Side-chain replacements in a minibinder against nickel superoxide dismutase

The target was a nickel superoxide dismutase from the Terrabacteria group. Its binding site took in the N-terminal helical segment, neighbouring helices and loops, and parts of the long C-terminal tail.

Target sequence: MIRERLLRAIAPRHTAHAHCDIPCGVYDPQQARIEAESCYKIIQKYNDSSDEVFRQRCMHVKEERAELTKHHINVMWHDYFKPEHLEKFSDLHDVCWKASKQASQVKRTVDIGEAQTLLDLIDRIDHMWRATGGAEATRMQQLQPVGGSGAPKSDSITDSGKASADATTANPS

Starting binder sequence: DDYEIVNLFEKDGGKEFFFVLYDKYDELFWLYRYYDGNIYYLNSFYEVGFDYYMRLLFDEEDYRDAMRQYEEFKQ

Computed backbone of the complex, before any changes:
């Protein structure tokens, strides 16, 4: 009941939000870091195994994560950073370019040092993001309602009762 | 219309919810907060980020419930 009411309340606003030219995106280097850390861990697992089937799987998954790392770096580079930020960080394009190339290198290697270099470059992007007010801008955006005014409070999703706790014991995967 | 609720957490006597929508076309998770009639976009992430964001958002008990709901969703 509560899930269906929630879906009805959010569907129009989510649909409009998801199709915005730039959805109210969170410009946060943590997205790139999550993917790059996955690459790092995959390289560790690859190097700790002699099972060839498992190693092939590691390479395929790592390739996907490295491409997502590169995607998130490019979102920061192309969509977050602005000309005025270059005045503060004259190496901005060099750092982002190197990070993008390093994500491609991590795609092709099992050298843990290459993944660490990628993480270090993402940390530099994080520094520039914080120094240019990116973290505060993200926080302020997360405090803004999607689509402006919400439903009337008396017609809230929960006015008919508490949410159903319908979780079942999860199967191991 | 190609999205489903992955997990849902009621807080503050039903005034606040945290929930994740899954868009199977893009294979992307959307994290929202509902509070007092308003919906707030918090983040989007791929599956590998699910554990990070559930740990960031919840204490241990709620985190375990979030992961249990996600395992059920995958079935």
């Amino acid at each position: 009941m509560i899930r269906e009411r929630l879906l009805r309340a959010i569907a129009p606003r989510h649909t409009a939000h998801a199709h915005c030219d730039i959805p109210c995106g969170v410009y946060d280097p943590q997205q790139a870091r999550i993917e790059a850390e996955s690459c790092y861990k995959i390289i560790q697992k690859y190097n700790d195994s002699s099972d060839e089937v498992f190693r092939q799987r590691c390479m395929h998954v790592k390739e996907e994560r490295a491409e997502l790392t590169k995607h998130h770096i490019n979102v920061m580079w192309h969509d977050y950073f602005k000309p005025e930020h270059l005045e503060k960080f004259s190496d901005l394009h060099d750092v982002c370019w190197k990070a993008s190339k390093q994500a491609s290198q991590v795609k092709r290697t099992v050298d843990i040092g290459e993944a660490q270099t990628l993480l270090d470059l993402i940390d530099r992007i994080d520094h520039m993001w914080r120094a240019t007010g990116g973290a505060e801008a993200t926080r302020m955006q997360q405090l803004q309602p999607v689509g402006g005014s919400g439903a009337p409070k008396s017609d809230s999703i929960t006015d008919s009762g508490k949410a159903s706790a319908d979780a079942t014991t999860a199967n191991p995967s | 219309d190609d999205y489903e609720i992955v997990n849902l957490f009621e807080k503050d006597g039903g005034k606040e919810f945290f929930f994740v929508l899954y868009d199977k076309y893009d294979e992307l998770f959307w994290l929202y907060r509902y509070y007092d009639g308003n919906i707030y976009y918090l983040n989007s992430f791929y599956e590998v980020g699910f554990d990070y964001y559930m740990r960031l958002l919840f204490d241990e008990e709620d985190y375990r419930d979030a992961m249990r709901q996600y395992e059920e969703f995958k079935q």

The 75-residue binder met this site mainly through four strands and the first of its two helices. All structures and binding outcomes here were predicted from modeled complexes, and none was measured. Each step made one or two replacements in the parent, meaning the best binder up to that point.

1. Asn43Gln and Leu57Phe were made together. On the fourth strand, Asn43 had hydrogen-bonded to target Gln31, while Leu57 in the first helix had no lasting contact with the target. Predicted binding was improved, and this variant became the parent. Gln43 kept the bond, and Phe57 grazed target Gln142. The binder shifted, its Tyr53 now lying against target Gln31 and hydrogen-bonding to target Asp28 instead. This reseating may have supplied the gain, which could not be assigned to either replacement.

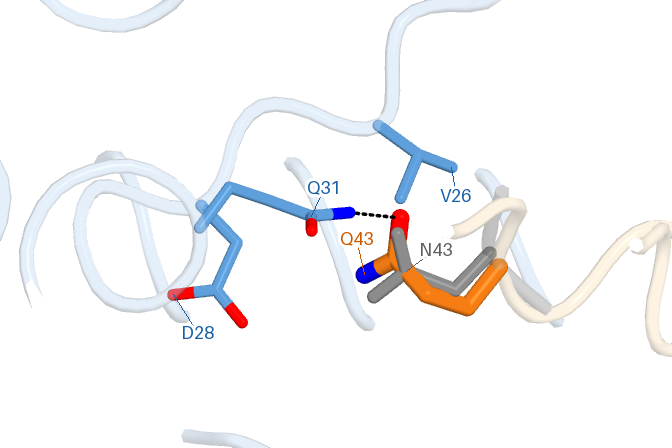
Asn43Gln beside target Val26, Asp28 and Gln31, with the old side chain gray, the new one orange and target residues blue. Here and below, any dashes link polar atoms that lie close in one sampled model; the description keeps to bonds found in a majority of the models.

2. Leu8Trp and Lys11Ala both fell in the first strand, where Leu8 had rested against target Arg3 and Lys11 had no steady partner. The pair was predicted to destabilize the complex and was dropped. Trp8 reached target Leu6 as well as Arg3, but the pose shifted, separating binder Leu21 from target His14 and binder Tyr41 from target His17. Accommodating the indole may have cost packing elsewhere.

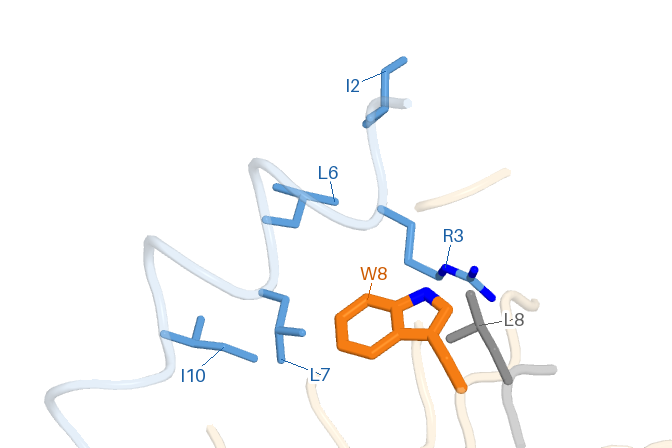
Leu8Trp among target Ile2, Arg3, Leu6, Leu7 and Ile10.

3. Lys11Arg, at the same unengaged position, accompanied Trp30Phe in the third strand, where the tryptophan had covered target His14 and Ala18. Predicted binding was essentially unchanged, so the parent stayed. Arg11 found no partner, and Phe30 held on to His14 alone, suggesting that the Ala18 contact contributed little.

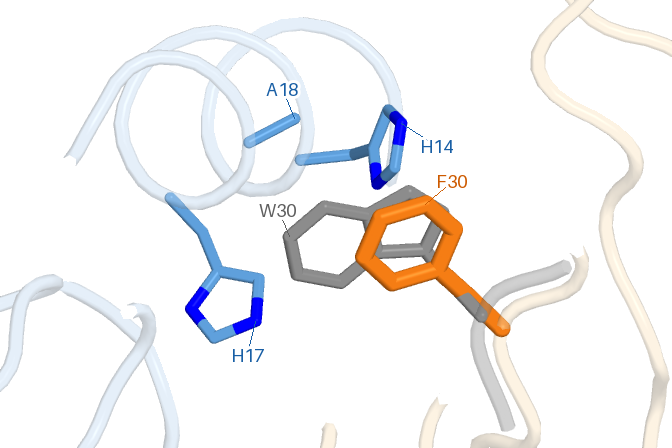
Trp30Phe with target His14, His17 and Ala18.

4. Trp30Tyr alone replaced that same indole over target His14 and Ala18. The variant was expected to bind about as well as the parent and was not adopted. Tyr30 preserved both contacts, binder Tyr3 met target Ala11, and binder Asp23 hydrogen-bonded to target His14. Position 30 seemed to accept any of the three aromatic rings.

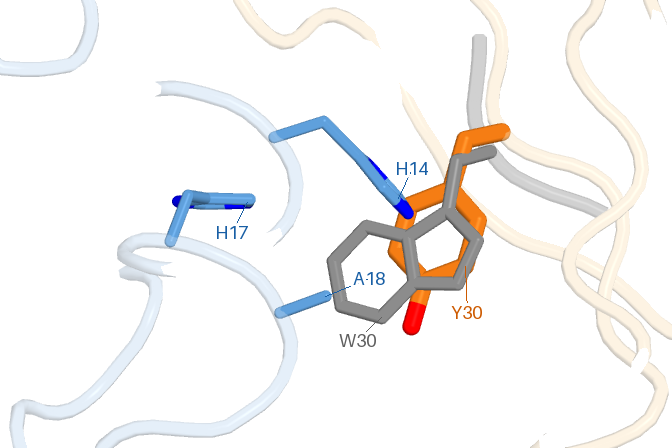
Trp30Tyr with target His14, His17 and Ala18.

5. Phe17Val in the second strand and Phe58Trp in a loop altered two residues without persistent target contacts in the parent. The predicted stability of the complex hardly moved, and neither was kept. Val17 brushed target Leu6 and Thr158, while Trp58 stayed unengaged. Binder Tyr3 and Asp23 gained contacts around target His14, perhaps offset by binder Leu21 leaving target Ile10.

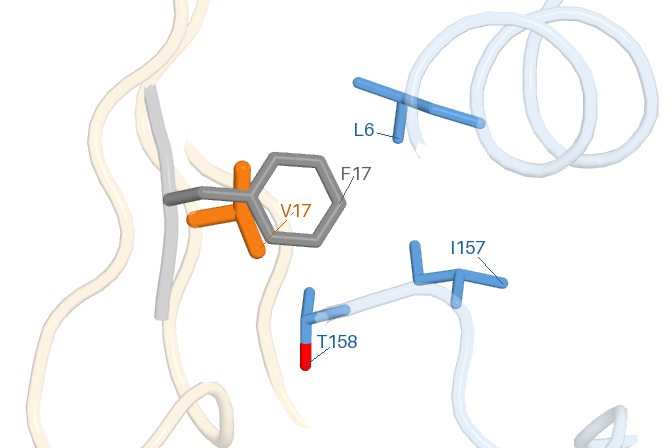
Phe17Val near target Leu6, Ile157 and Thr158.

6. Tyr52Asn and Leu56Val changed the first helix. Tyr52 had lain across target Gln30 and Ile34, whereas Leu56 had no regular partner. Predicted binding was reduced, and the parent was retained. Asn52 still touched Ile34 and hydrogen-bonded to Gln30, Val56 made no steady contact, and binder Leu21 lost target Ile10. The new bond may not have repaid the lost ring surface, though valine's poor helix propensity could also have mattered.

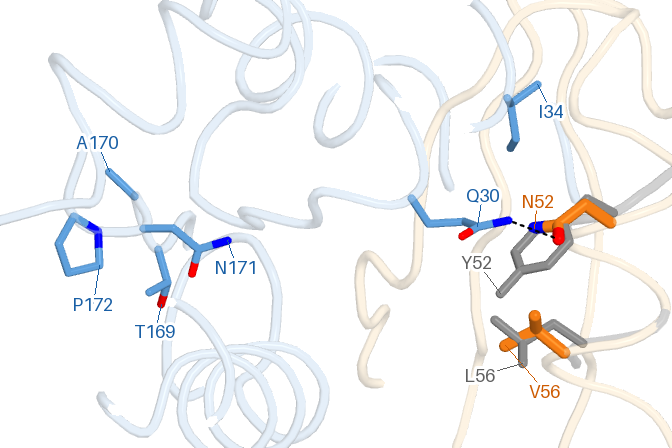
Tyr52Asn and Leu56Val with target Gln30, Ile34 and Thr169 through Pro172.

7. Tyr32Asn replaced a third-strand residue that had both leaned on target His14 and hydrogen-bonded to it. This was predicted to impair binding severely and was discarded. Asn32 scarcely reached the histidine, and the binder took up a different pose. As a lone replacement, it pointed to Tyr32 as an anchor, probably because a short amide could not match the ring's surface or the hydroxyl's reach.

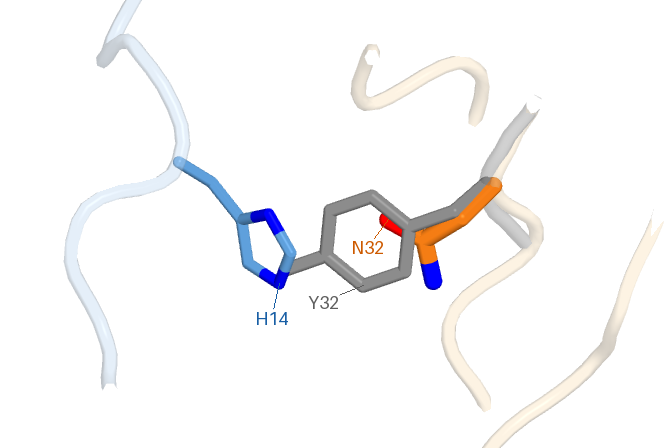
Tyr32Asn and target His14, with the parent overlaid on the variant's pose.

8. Lys11Arg returned, now with Phe57Tyr. Lys11 had been unengaged, and Phe57 had only skimmed target Gln142. The result was expected to be a weaker binder and was set aside. Tyr57 hydrogen-bonded to Gln142 and binder Tyr3 to target Thr15, but binder Gln43 lost its bond to target Gln31. Since Arg11 again had no partner and had seemed harmless in step 3, the added hydroxyl was the likelier cause.

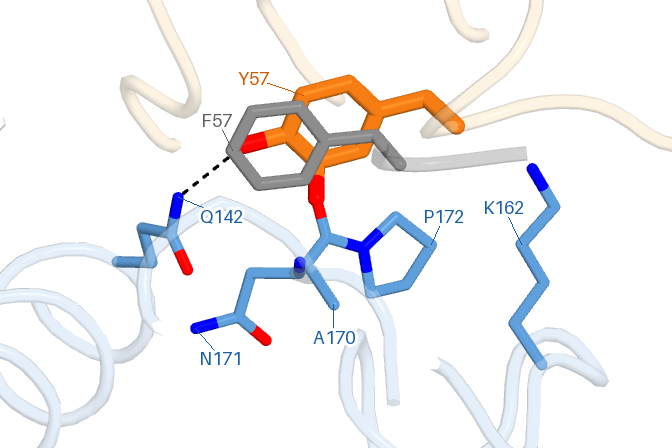
Phe57Tyr near target Gln142, Lys162 and Ala170 through Pro172.

9. Phe19Ala was paired with Leu56Pro. From the second strand, Phe19 had pressed against target Leu6 and Ile10; Leu56 had no stable contact. Predicted binding was greatly reduced, and the parent stood. Ala19 only grazed Ile10, and the pose shifted, bringing binder Tyr3 to target Ala11 and binder Leu8 to target Leu6. Lost hydrophobic burial was a plausible cause, but so was helix strain from Pro56, which remained unengaged.

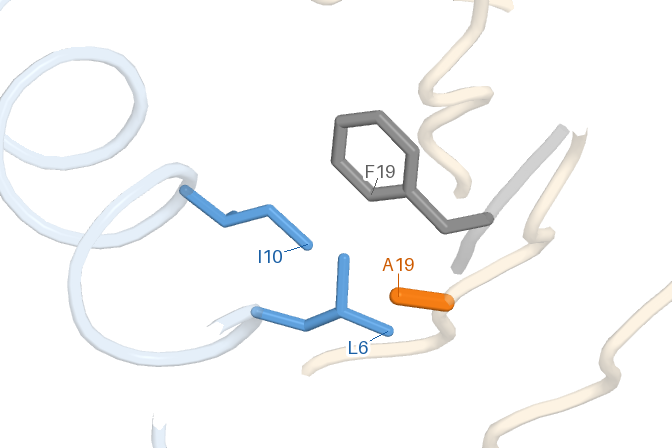
Phe19Ala opposite target Leu6 and Ile10.

10. Tyr41Leu in the fourth strand came with Val48Arg in the first helix. Tyr41 had contacted target His17 and Val26, and Val48 had touched target Ile34. The pair was predicted to stabilize the complex, and both were carried forward. Leu41 kept the tyrosine's partners, while binder Gln43 gained packing and a hydrogen bond to the backbone at target Val26. Arg48 formed a salt bridge with target Glu35, although it also lay against the like-charged target Arg65. The ion pair may have outweighed that repulsion, but its effect was not separated from that of the smaller leucine.

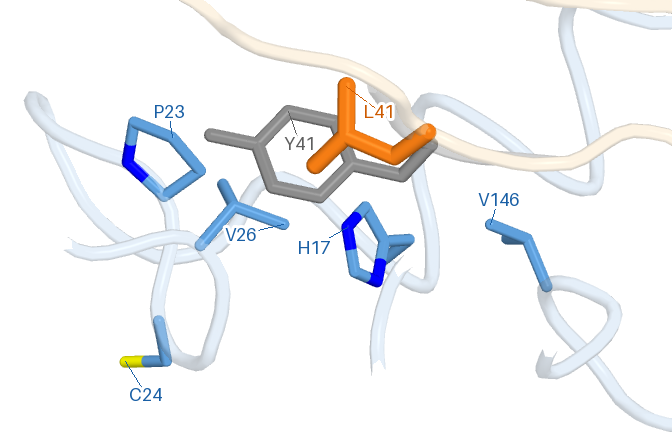
Tyr41Leu with target His17, Pro23, Cys24, Val26 and Val146.

11. Phe18Leu changed a second-strand residue that had no sustained contact with the target. The variant was expected to be a stronger binder and became the parent. Leu18 was equally unengaged. Elsewhere, binder Tyr3 gained target Ala11 and a hydrogen bond to target Thr15, binder Asp23 bonded to target His14, and binder Asn38 left target Ser149. The same gains had brought no benefit in step 5, so the contacts did not readily explain this result.

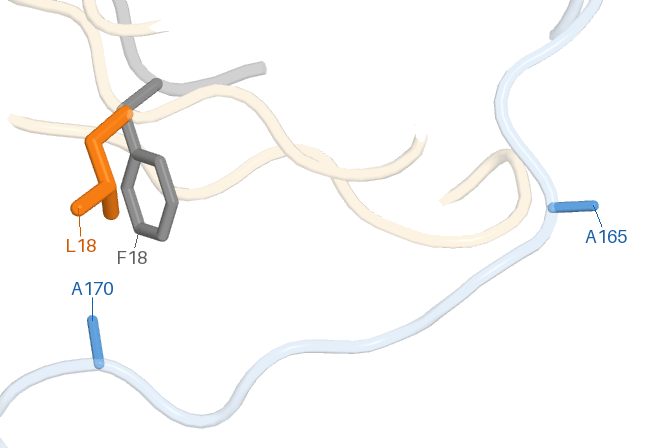
Phe18Leu with target Ala165 and Ala170.

12. Tyr3Lys replaced the first-strand ring that had sat against target Ala11 and His14 and hydrogen-bonded to Thr15. Predicted binding was sharply reduced, leaving the parent in place. Lys3 retained only His14. Binder Tyr32 gained a bond to target His17, but binder Asp23, Tyr25 and Ile39 lost packing against target His14, His19 and Val146, respectively. The rigid ring probably seated this edge of the sheet as a flexible, charged chain could not.

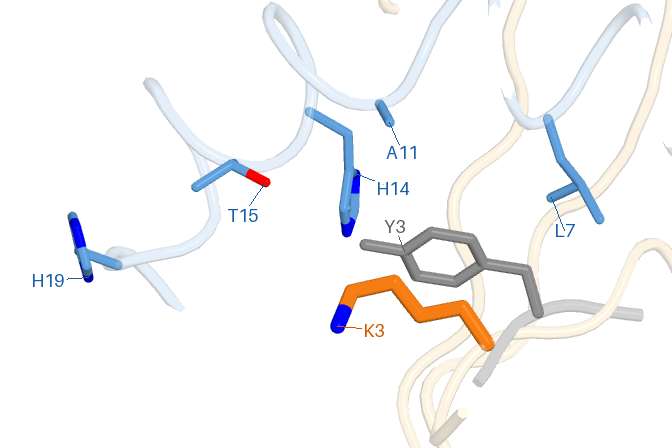
Tyr3Lys among target Leu7, Ala11, His14, Thr15 and His19.

13. Ile39Trp and Tyr40Gln altered neighbours in the fourth strand. Ile39 had nestled among target Ile10, Arg13 and Val146, pairing backbone to backbone with Val146, and Tyr40 had run along target Leu143, Gln144 and Pro145. The combination was predicted to destabilize the complex greatly and was not kept. In a different pose, Trp39 touched target Ile10 and His14, while Gln40 had no steady partner. Both positions had released the tail, perhaps through excess bulk at 39, loss of the ring at 40, or both.

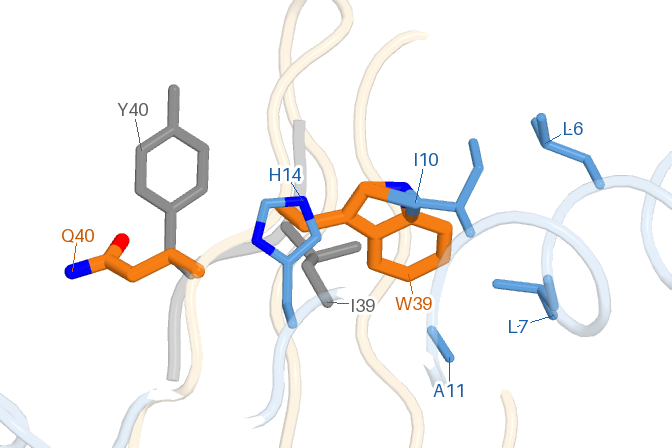
Ile39Trp and Tyr40Gln with target Leu6, Leu7, Ile10, Ala11 and His14, the parent overlaid on the variant's pose.

14. Val6Leu in the first strand was combined with Leu42Arg in the fourth. Val6 had lightly touched target Arg3, and Leu42 had held target Gln142 through packing and a backbone hydrogen bond. A far weaker binder was expected, and the parent remained. The variant could not be placed reliably on the target, so its contacts were unknown. A charge at position 42 might have disturbed the fit against the tail, but that was conjecture.

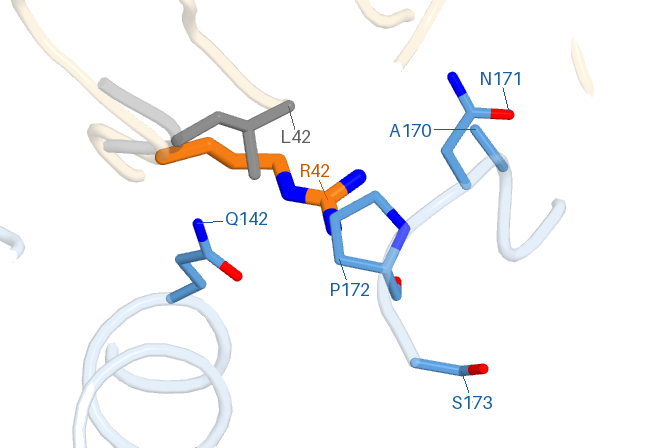
Leu42Arg near target Gln142 and Ala170 through Ser173, with the variant superposed on the parent's pose.

15. Tyr34His changed a third-strand residue that had bridged target Leu6 and Ile10 in the helix and Ile157 in the tail. It was predicted to impair binding and was dropped. His34 kept only Leu6, and as the pose shifted, binder Tyr32 reached target Ile10 and hydrogen-bonded to target His17. The smaller, more polar ring apparently suited this aliphatic patch less well.

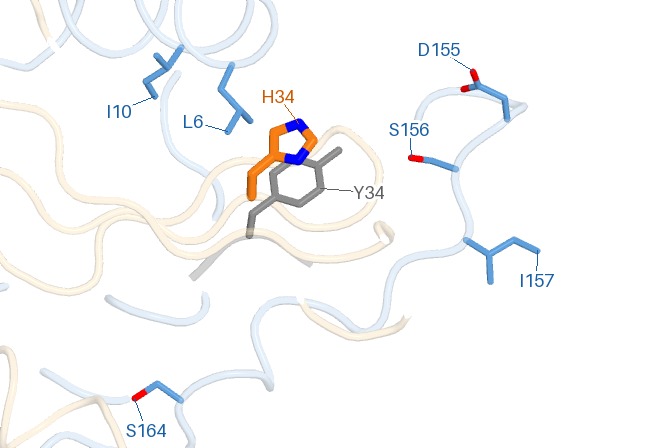
Tyr34His with target Leu6, Ile10, Asp155, Ser156, Ile157 and Ser164.

16. Leu8Phe was made alongside Tyr53Gly. In this parent, Leu8 had contacted target Ile2 and Arg3, while Tyr53 had rested on target Gln31 and bonded to target Asp28. Predicted binding was very much reduced, and both were discarded. The binder docked differently, with Phe8 adding target Leu6 and Gly53 holding nothing. Glycine removed the tyrosine's interactions and may have loosened the helix, although extra bulk at position 8 was also suspect after step 2.

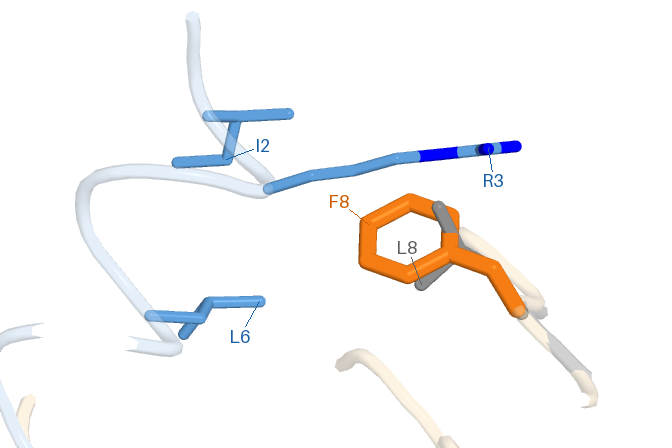
Leu8Phe beside target Ile2, Arg3 and Leu6, with the parent overlaid on the variant's pose.

17. Leu8Arg and Asn38Glu introduced charges where Leu8 had met target Ile2 and Arg3 and where Asn38, in the fourth strand, had met target Pro145. They were predicted to impair binding severely, and the parent was kept. No dependable placement emerged from which to read contacts. Repulsion between Arg8 and target Arg3 was one possibility, but the glutamate could have contributed too.

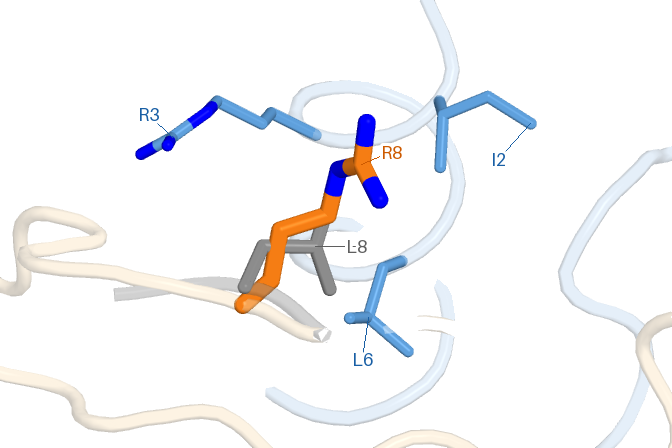
Leu8Arg beside target Ile2, Arg3 and Leu6, with the variant superposed on the parent's pose.

The best design overall came from step 11 and carried Phe18Leu, Tyr41Leu, Asn43Gln, Val48Arg and Leu57Phe. It was expected to be a far stronger binder than the starting design, and its interface was modeled with confidence.

Final binder sequence: DDYEIVNLFEKDGGKEFLFVLYDKYDELFWLYRYYDGNIYLLQSFYERGFDYYMRLFFDEEDYRDAMRQYEEFKQ

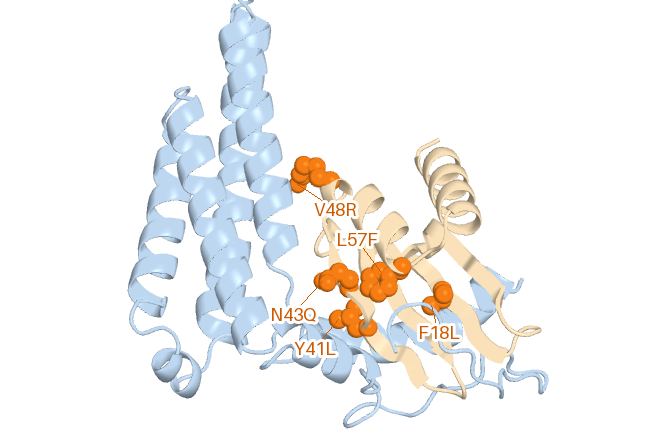
The whole final complex, with the target pale blue, the binder pale orange and side chains that differ from the start as orange spheres.

Against the target's N-terminal helical segment, the predictions favored a broad aromatic face. The clearest evidence came from single replacements of three binder tyrosines: Tyr3 and Tyr32 around target His14, and Tyr34 over target Leu6, Ile10 and Ile157. Paired replacements suggested, less directly, a large hydrophobe at binder position 19 and leucine at 8. Position 30 accepted tryptophan, phenylalanine or tyrosine, and leucine was preferred to phenylalanine at 18 without a direct contact to explain it.

Along the target's tail, from Gln142 to Val146, the favored designs kept binder Asn38, Ile39, Tyr40 and Leu42, combining uncharged side-chain packing with backbone hydrogen bonds. Facing target Val26 through Glu35, they offered binder Gln43 as a hydrogen-bonding amide, Tyr52 and Tyr53 as aromatic surfaces, and Arg48 as a counter-charge, with Leu41 and Phe57 carried alongside. All of these preferences rested on paired replacements.

The predictions disfavored exchanging the anchoring rings for small, polar or charged side chains. They also went against variants with more bulk at binder position 8 or 39, charge at 8, 38 or 42, or proline or glycine in the first helix. An added contact was no guarantee of better predicted binding, particularly when established ones were lost in return.